# How a nanobody meets the Reinekea blandensis acetyltransferase

What is the target? It is a probable acetyltransferase from the bacterium *Reinekea blandensis*, and the sequence here may be one domain of it. Enzymes of this kind move an acetyl group from acetyl-CoA onto another molecule.

Target sequence: MNVVEPSMDMVDAYKDYVQDCFDQGVSHYEEATENPQEALQSIIDAATGENLPEGYLPYKTYFAVEDGQISGAIRYRLGTNEFCENVIGHIGYETRPSRRKAGVATFLYTHVVKNCLHGRALVMCTIDNLGSVKVIESLPHRILGEAYNDHEQAIIRTYEVESPIV

What is the binder? It is a nanobody, a single antibody domain, numbered here sequentially along its chain.

Starting binder sequence: EVQLVESGGGLVQPGGSLRLSCTTSTSLIYAEIMGWYRQAPGKQRELVASITRDGSTDYADSMKGRFTISRDNARNTVFLEMNNLTTEDTAVYYCNAKFKADETLKYDYWGQGTQVTVSS

Structure prediction before any mutation:
């Protein structure tokens, strides 16, 4: 299993990945399933901040690739703003629902935290998402707080993480 | 997390006017689309008006130029100006915000609603 940055030669693998996610209830991938080539190009552009709305930060995406297939994706936002601090954090990930085993999330998360961070980052998850809690807490972290979110109908825990060298 | 709080509802006579407000806890510059929806008893929730990040507006046909949506990014507030109200406008009015975290991830938030009652 390898960490790979997005490129346009991956469009077929990406199409298959977002279709699996959408079929299994990740509804925000609907647009990506309709236009996977355009969605993949947007991910590539986002790494340099191209074609992002005002106030949005550049973000880098990394894929976990196994046997030519994408098993998961992680996003890391470069810099910080109010939206990152209060709503989305800096790190977010998902894994292919039909293959949710073999430590894909841990692999991606460890790669980003150890090799990609520029200082501190926020990561958020629901406290009943025991898989994500285990992944995040497997590396050095600090719990900043918990708050009930009426929209998610769940308690959201916010973690602060930083590069192990810092 | 995003919180949406509607206000400005109430009882008004036919032909009257109301201004609804929806205040968000997060800057509106991150909202791709803000919208007002309504739901009358026994009916499905329906779009009233929406406004995009760049200010483009869309209105349901039945509003016939009587309603105006606007946004004030400095105050994190979206407004619905409602004029020439009729009893058919009686409903709970809901604020909706669609935030886009990246090109592939969206968040959809709803307020609790504010009652508008038009009766003589």

Where do the two meet? The target's site combines a loop at S27, H28 and Y29, the nearby helix residue E31, a second loop from P53 to Y56, strand residues Y59, R75 and R77, a helical patch at F83, V87 and I88, and H151 near the far end of the chain. It therefore offers greasy and aromatic surface beside both positive and negative charge. In the starting binder, CDR3 covers most of this ground, Y30 in CDR1 and R53 in CDR2 reach the P53–Y56 loop, and the first framework residues lie near N86 and V87.

How firm is any of this? The structures and the binding outcomes alike are computed, not measured, so every effect described below is a prediction.

## CDR3 beside H28 and E31

What happens with K106→R, near the end of CDR3, where the binder's K106 forms a salt bridge with the target's E31? The substitution is predicted to improve binding, and R106 is carried forward into the parent sequence. Arginine keeps the salt bridge with E31 and adds contact with H28, including a hydrogen bond from its side chain to the H28 backbone. E103 loses a backbone hydrogen bond to Y59 along the way. The likely reason for the gain is that arginine keeps lysine's positive charge while offering more groups for hydrogen bonding.

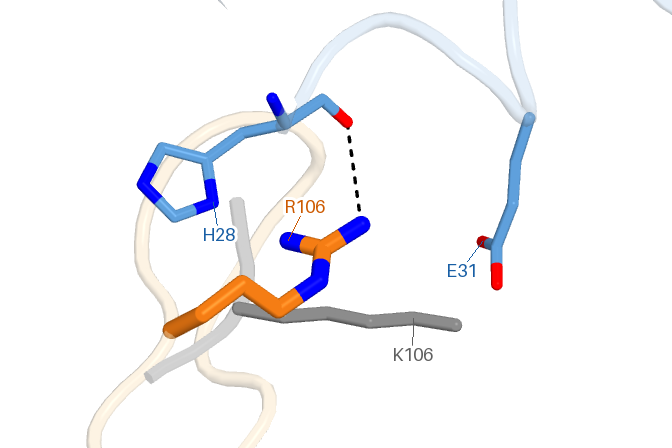
Close-up of K106→R, with the old side chain in gray, the new one in orange, and the target's H28 and E31 in blue. Only one of the repeated predictions is pictured each time, with dashes for its possible hydrogen bonds; a bond that most other predictions lack is treated as absent in the text.

## CDR3 against Y56, F83 and I88

Can A101 become proline? In the parent sequence, this small CDR3 residue touches the target's I88, and its backbone hydrogen-bonds to R77. The predicted effect of A101→P is positive, so P101 joins R106 in the parent sequence. The backbone bond to R77 is gone, but proline now touches Y56, F83 and I88, and E1 gains contact with N149. Proline's larger nonpolar surface probably suits this greasy patch better than alanine's single methyl group.

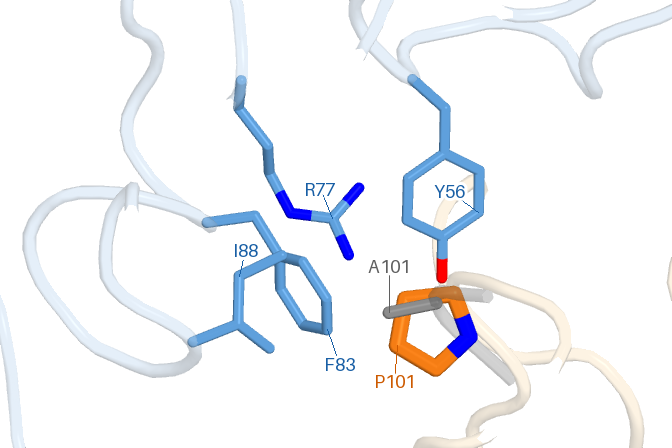
Close-up of A101→P with the target's Y56, R77, F83 and I88.

## CDR3 along the strands and the Y29 loop

Does T104 need its side chain? It lies against the target's Y29 and R75, and T104→G removes it. This variant is computed to be strongly unfavorable, and the parent sequence keeps T104. Glycine makes only faint contact with H28 and Y29, while the neighboring L105 loses its hold on I88. The loss of side-chain contact, together with glycine's extra backbone freedom, may explain the drop.

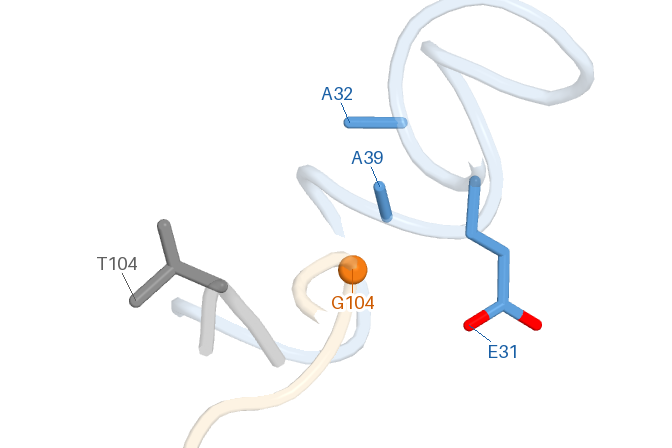
Close-up of T104→G, with the old binder laid onto the new pose, and the target's E31, A32 and A39.

What if D102 trades its charge for an aromatic ring? D102 touches the target's Y59 and forms salt bridges with R75 and R77. The substitution D102→Y is predicted to bind worse, so the aspartate stays. Tyrosine still touches Y59, R75 and R77, and backbone hydrogen bonds appear from P101 to R77 and from E103 to Y59, yet both salt bridges disappear. A neutral ring cannot replace a negative charge between two arginines, which is the probable cause.

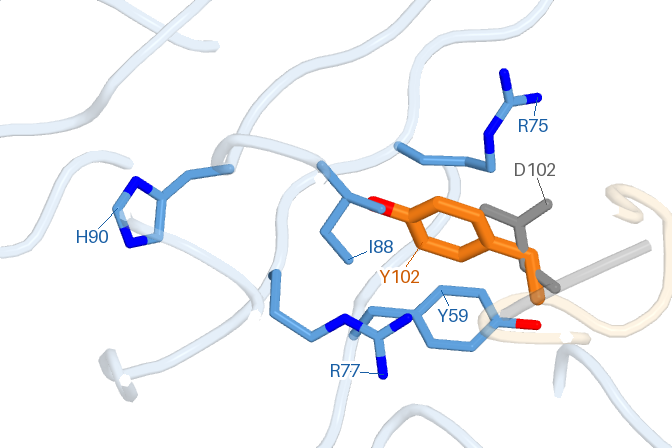
Close-up of D102→Y with the target's Y59, R75, R77, I88 and H90.

Is there room for a bigger aromatic residue at F99, which rests against the target's F83? F99→W is predicted to impair binding, and F99 remains in the parent sequence. Tryptophan keeps F83 and adds Y56, and Y30 picks up contacts with E54. In exchange, E1 loses its backbone pairing with N86 and its contact with N149, and T26 loses a hydrogen bond to E82. The larger ring may gain local contact at the expense of the binder's fit elsewhere.

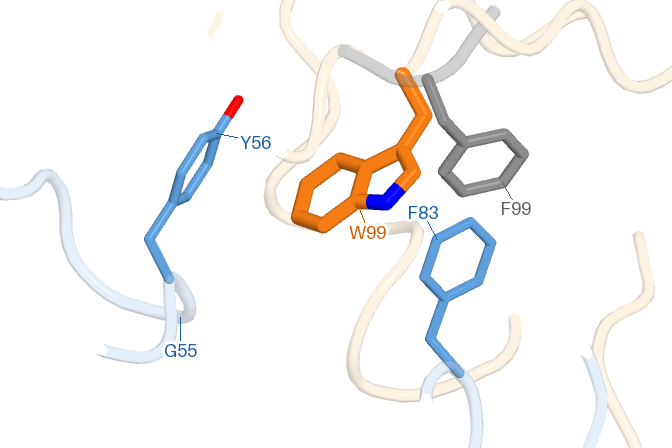
Close-up of F99→W with the target's G55, Y56 and F83.

Would P101, which touches Y56, F83 and I88, do better as a large aromatic residue? The predicted effect of P101→F is negative, and proline stays. Phenylalanine holds F83 and I88 and restores the backbone hydrogen bond to R77, but it no longer touches Y56. The framework also changes, as E1 gives up its contacts with N86 and N149 and V2 moves its contact from V87 to F83. Size is a plausible culprit, since a bulky ring takes the place of a compact one.

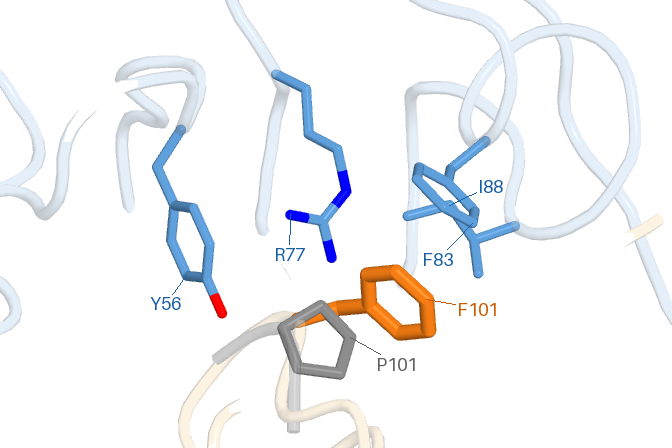
Close-up of P101→F with the target's Y56, R77, F83 and I88.

And a branched, greasy residue at the same place? P101→I also replaces the proline that touches Y56, F83 and I88. It is predicted to be markedly harmful, so P101 is retained. Isoleucine still meets F83 and I88 but not Y56, and no other contact change is recorded. Losing one neighbor hardly accounts for so large a drop. Isoleucine also lacks proline's backbone rigidity, which may contribute.

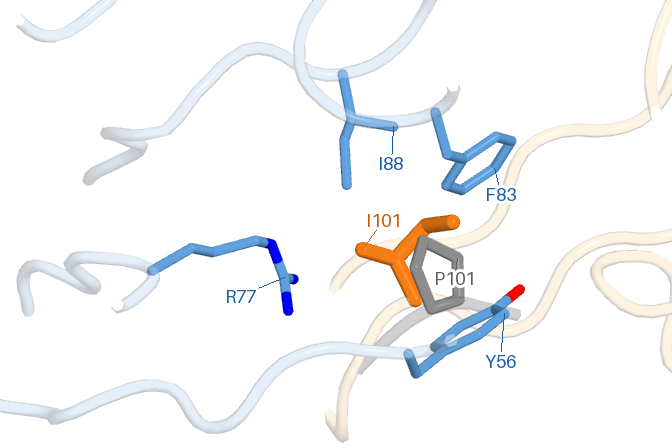
Close-up of P101→I with the target's Y56, R77, F83 and I88.

## CDR1 beside G55 and Y56

Does the shape of a greasy side chain matter at I29? This CDR1 residue makes only marginal contact with the target's E54 and G55. I29→L is predicted to be harmless, with binding about the same, and the parent sequence keeps isoleucine. Leucine sits more firmly against G55 and Y56, and E32 gains a hydrogen bond to Y56. Meanwhile E1 loses its backbone pairing with N86, and T26 loses its hydrogen bond to E82. These gains and losses may roughly cancel, as the two side chains are equal in size and similarly greasy.

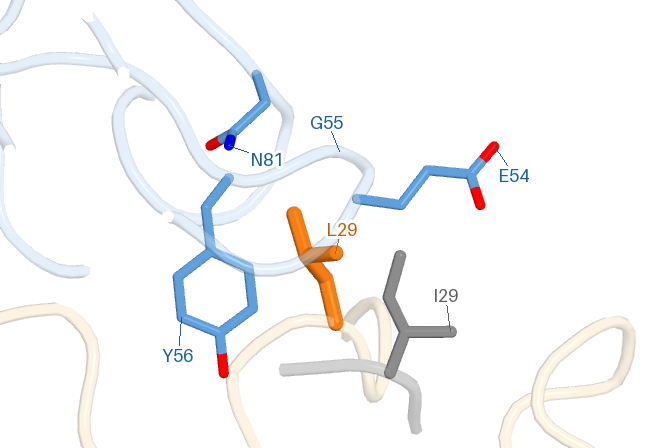
Close-up of I29→L with the target's E54, G55, Y56 and N81.

## CDR3 from P101 to Y107

What is left if P101 loses its side chain altogether? P101→G takes away the ring that touches Y56, F83 and I88. Binding is predicted to be far worse, and the proline stays. Glycine makes no steady contact with the target, and the whole binder shifts. F99 now meets V87, T104 meets E94 and R106 meets H151, while E1 and V2 lose their former partners. The probable reason is that glycine offers neither greasy surface nor a restrained backbone.

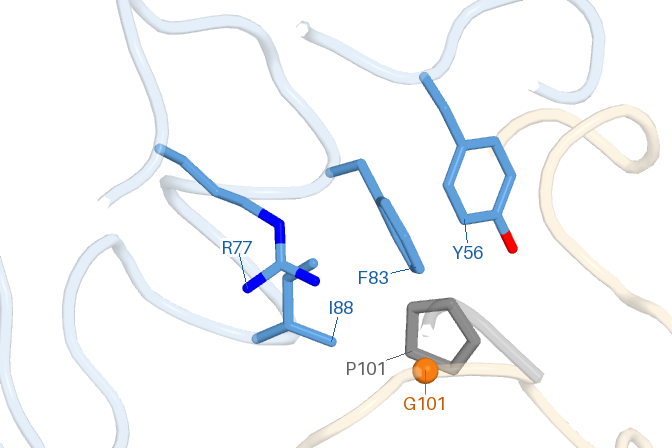
Close-up of P101→G with the target's Y56, R77, F83 and I88.

Does Y107 need its aromatic ring and hydroxyl? It touches the target's I88 and H151. Y107→L is computed to be favorable, and L107 is carried forward with R106 and P101. Leucine touches only H151, so its own contacts do not explain the gain. The one new feature is a backbone-to-backbone hydrogen bond between T104 and H28, and the smaller side chain may let the loop settle in a way that allows it.

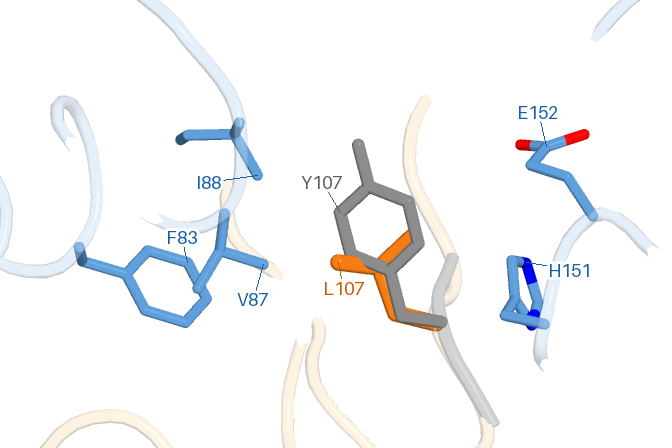
Close-up of Y107→L with the target's F83, V87, I88, H151 and E152.

If proline suits position 101, does it also suit 105? There, L105 lies against the target's I88. L105→P is predicted to bind far worse, and leucine remains in the parent sequence. The new proline touches H28 instead of I88. D102 gains a salt bridge with R75, but T104 loses both its backbone pairing with H28 and its contact with Y29, and E1 loses a hydrogen bond to N149. Proline restricts the backbone, which may disturb the neighboring T104.

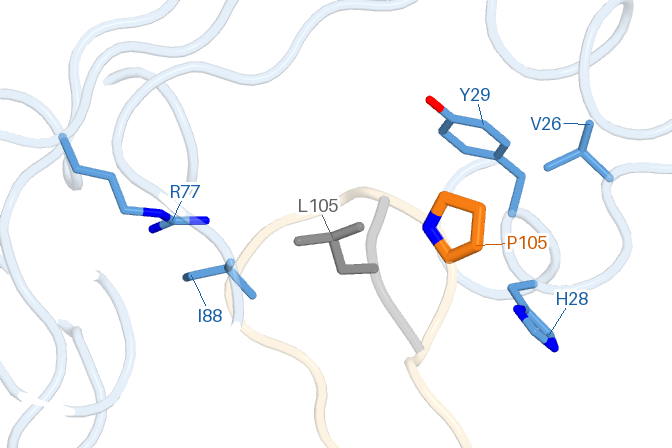
Close-up of L105→P with the target's V26, H28, Y29, R77 and I88.

## CDR1 and CDR2 around the P53–Y56 loop

Does the hydroxyl of Y30 matter? In CDR1, Y30 touches the target's G55, Y56, E82 and F83, and its backbone hydrogen-bonds to Y56. With Y30→F, predicted binding is essentially unchanged, and the tyrosine is kept. Phenylalanine preserves all of those contacts, including the backbone bond, and adds N81. The aromatic ring probably does most of the work here, as the hydroxyl makes no hydrogen bond to the target in the parent sequence.

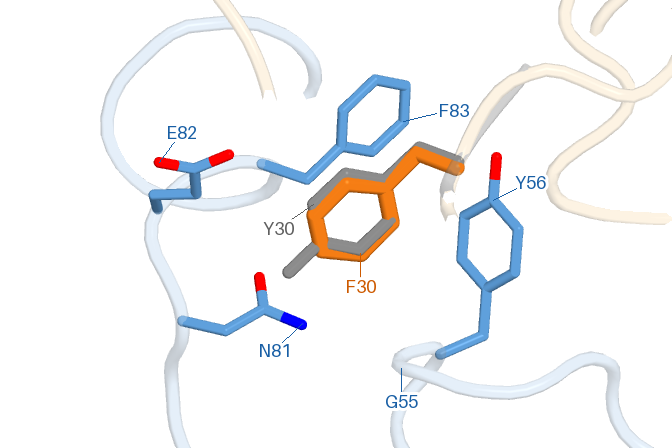
Close-up of Y30→F with the target's G55, Y56, N81, E82 and F83.

How much does R53 contribute from CDR2? In the parent sequence, the binder's R53 touches only the target's P53. R53→S is predicted to be harmless, with no real change in binding, and the arginine stays. Serine makes no steady contact with the target. Arginine's charge has no partner here, so there may be little to lose by removing it.

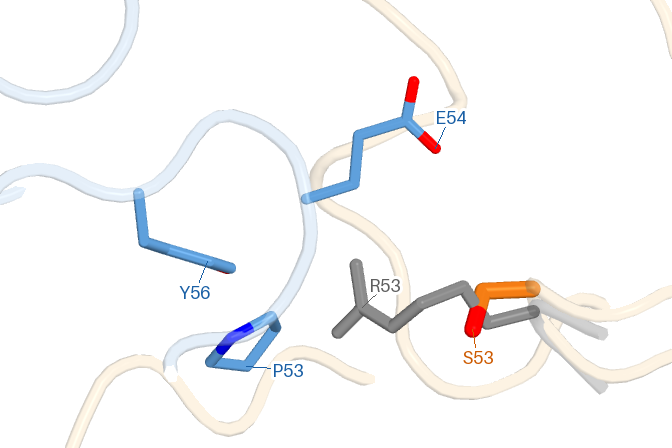
Close-up of R53→S with the target's P53, E54 and Y56.

What if Y30 becomes small and charged? Y30→D replaces the ring that touches G55, Y56, E82 and F83. The predicted effect is strongly negative, and Y30 remains. Aspartate hydrogen-bonds to N81 and still touches F83, but the backbone bond to Y56 is lost and the binder adopts a different pose. A negative charge is a poor substitute for an aromatic ring among these neighbors, one of which, E82, is itself negative.

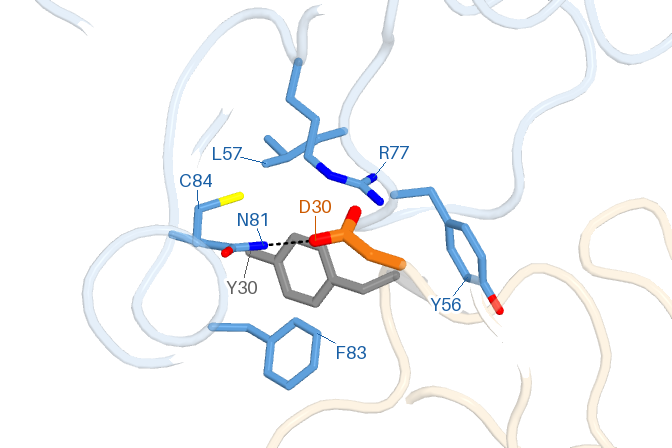
Close-up of Y30→D, with the old binder laid onto the new pose, and the target's Y56, L57, R77, N81, F83 and C84.

## CDR3 at D102 and F99

Can the charge at D102 be reversed? D102 touches the target's Y59 and forms a salt bridge with R77. D102→K is predicted to impair binding severely, so aspartate stays. The model does not settle on a reliable placement for this variant, which leaves no new contacts to interpret. Repulsion between lysine and the target's arginines is the likely problem.

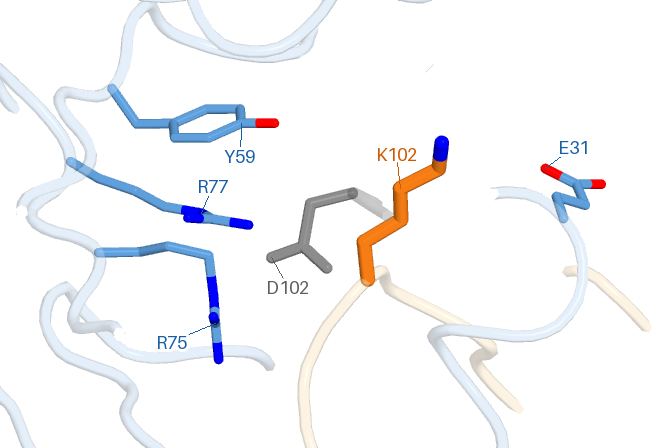
Close-up of D102→K with the target's E31, Y59, R75 and R77.

Does F99→W fare differently now that L107 is in place? F99 still rests against the target's F83. The substitution is again unfavorable, this time predicted to bind far worse, and phenylalanine is kept. Tryptophan touches Y56 as well as F83, and V2 and S27 also reach F83. E1, however, loses its hydrogen bonds to N86, N149 and D150. As before, the bulkier ring may upset the fit at the framework edge.

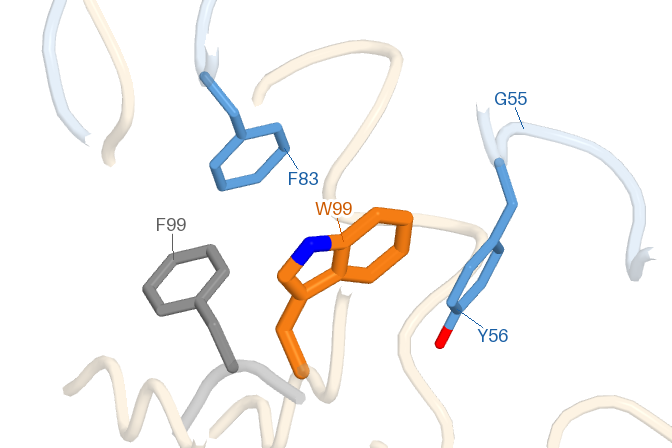
Close-up of F99→W, tried with L107 in place, with the target's G55, Y56 and F83.

## The whole interface

Which sequence is the overall best? It is the starting binder with K106→R, A101→P and Y107→L, and it is predicted to bind far better than the start.

Best binder sequence: EVQLVESGGGLVQPGGSLRLSCTTSTSLIYAEIMGWYRQAPGKQRELVASITRDGSTDYADSMKGRFTISRDNARNTVFLEMNNLTTEDTAVYYCNAKFKPDETLRLDYWGQGTQVTVSS

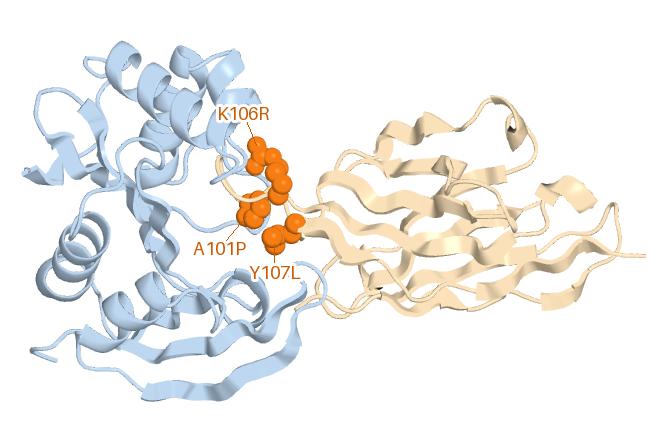
The whole final complex, with the target in pale blue, the binder in pale orange, and the side chains that differ from the start as orange spheres.

## What this target wants from a binder

Which positions carry the interface? The predictions point mainly to CDR3, with support from Y30 in CDR1. Position 101 faces Y56, F83 and I88 and favors proline: alanine, phenylalanine, isoleucine and glycine all rank lower, so neither greasiness nor size alone is enough. Position 102 favors a negative charge facing R75 and R77, with a neutral ring worse and a positive charge much worse. Position 106 favors arginine over lysine, near E31 and H28.

What else helps? Position 99 favors phenylalanine over tryptophan, position 104 threonine over glycine, and position 105 leucine over proline. Leucine also beats tyrosine at 107, though the contacts explain this only in part. Position 30 favors an aromatic ring, with or without a hydroxyl.

Where is there freedom, and what is best avoided? I29→L and R53→S change little, so these positions look tolerant of at least those substitutions. The predictions argue against positive charge facing R75 and R77, negative charge at position 30, glycine at 101 or 104, and extra bulk at 99 or 101.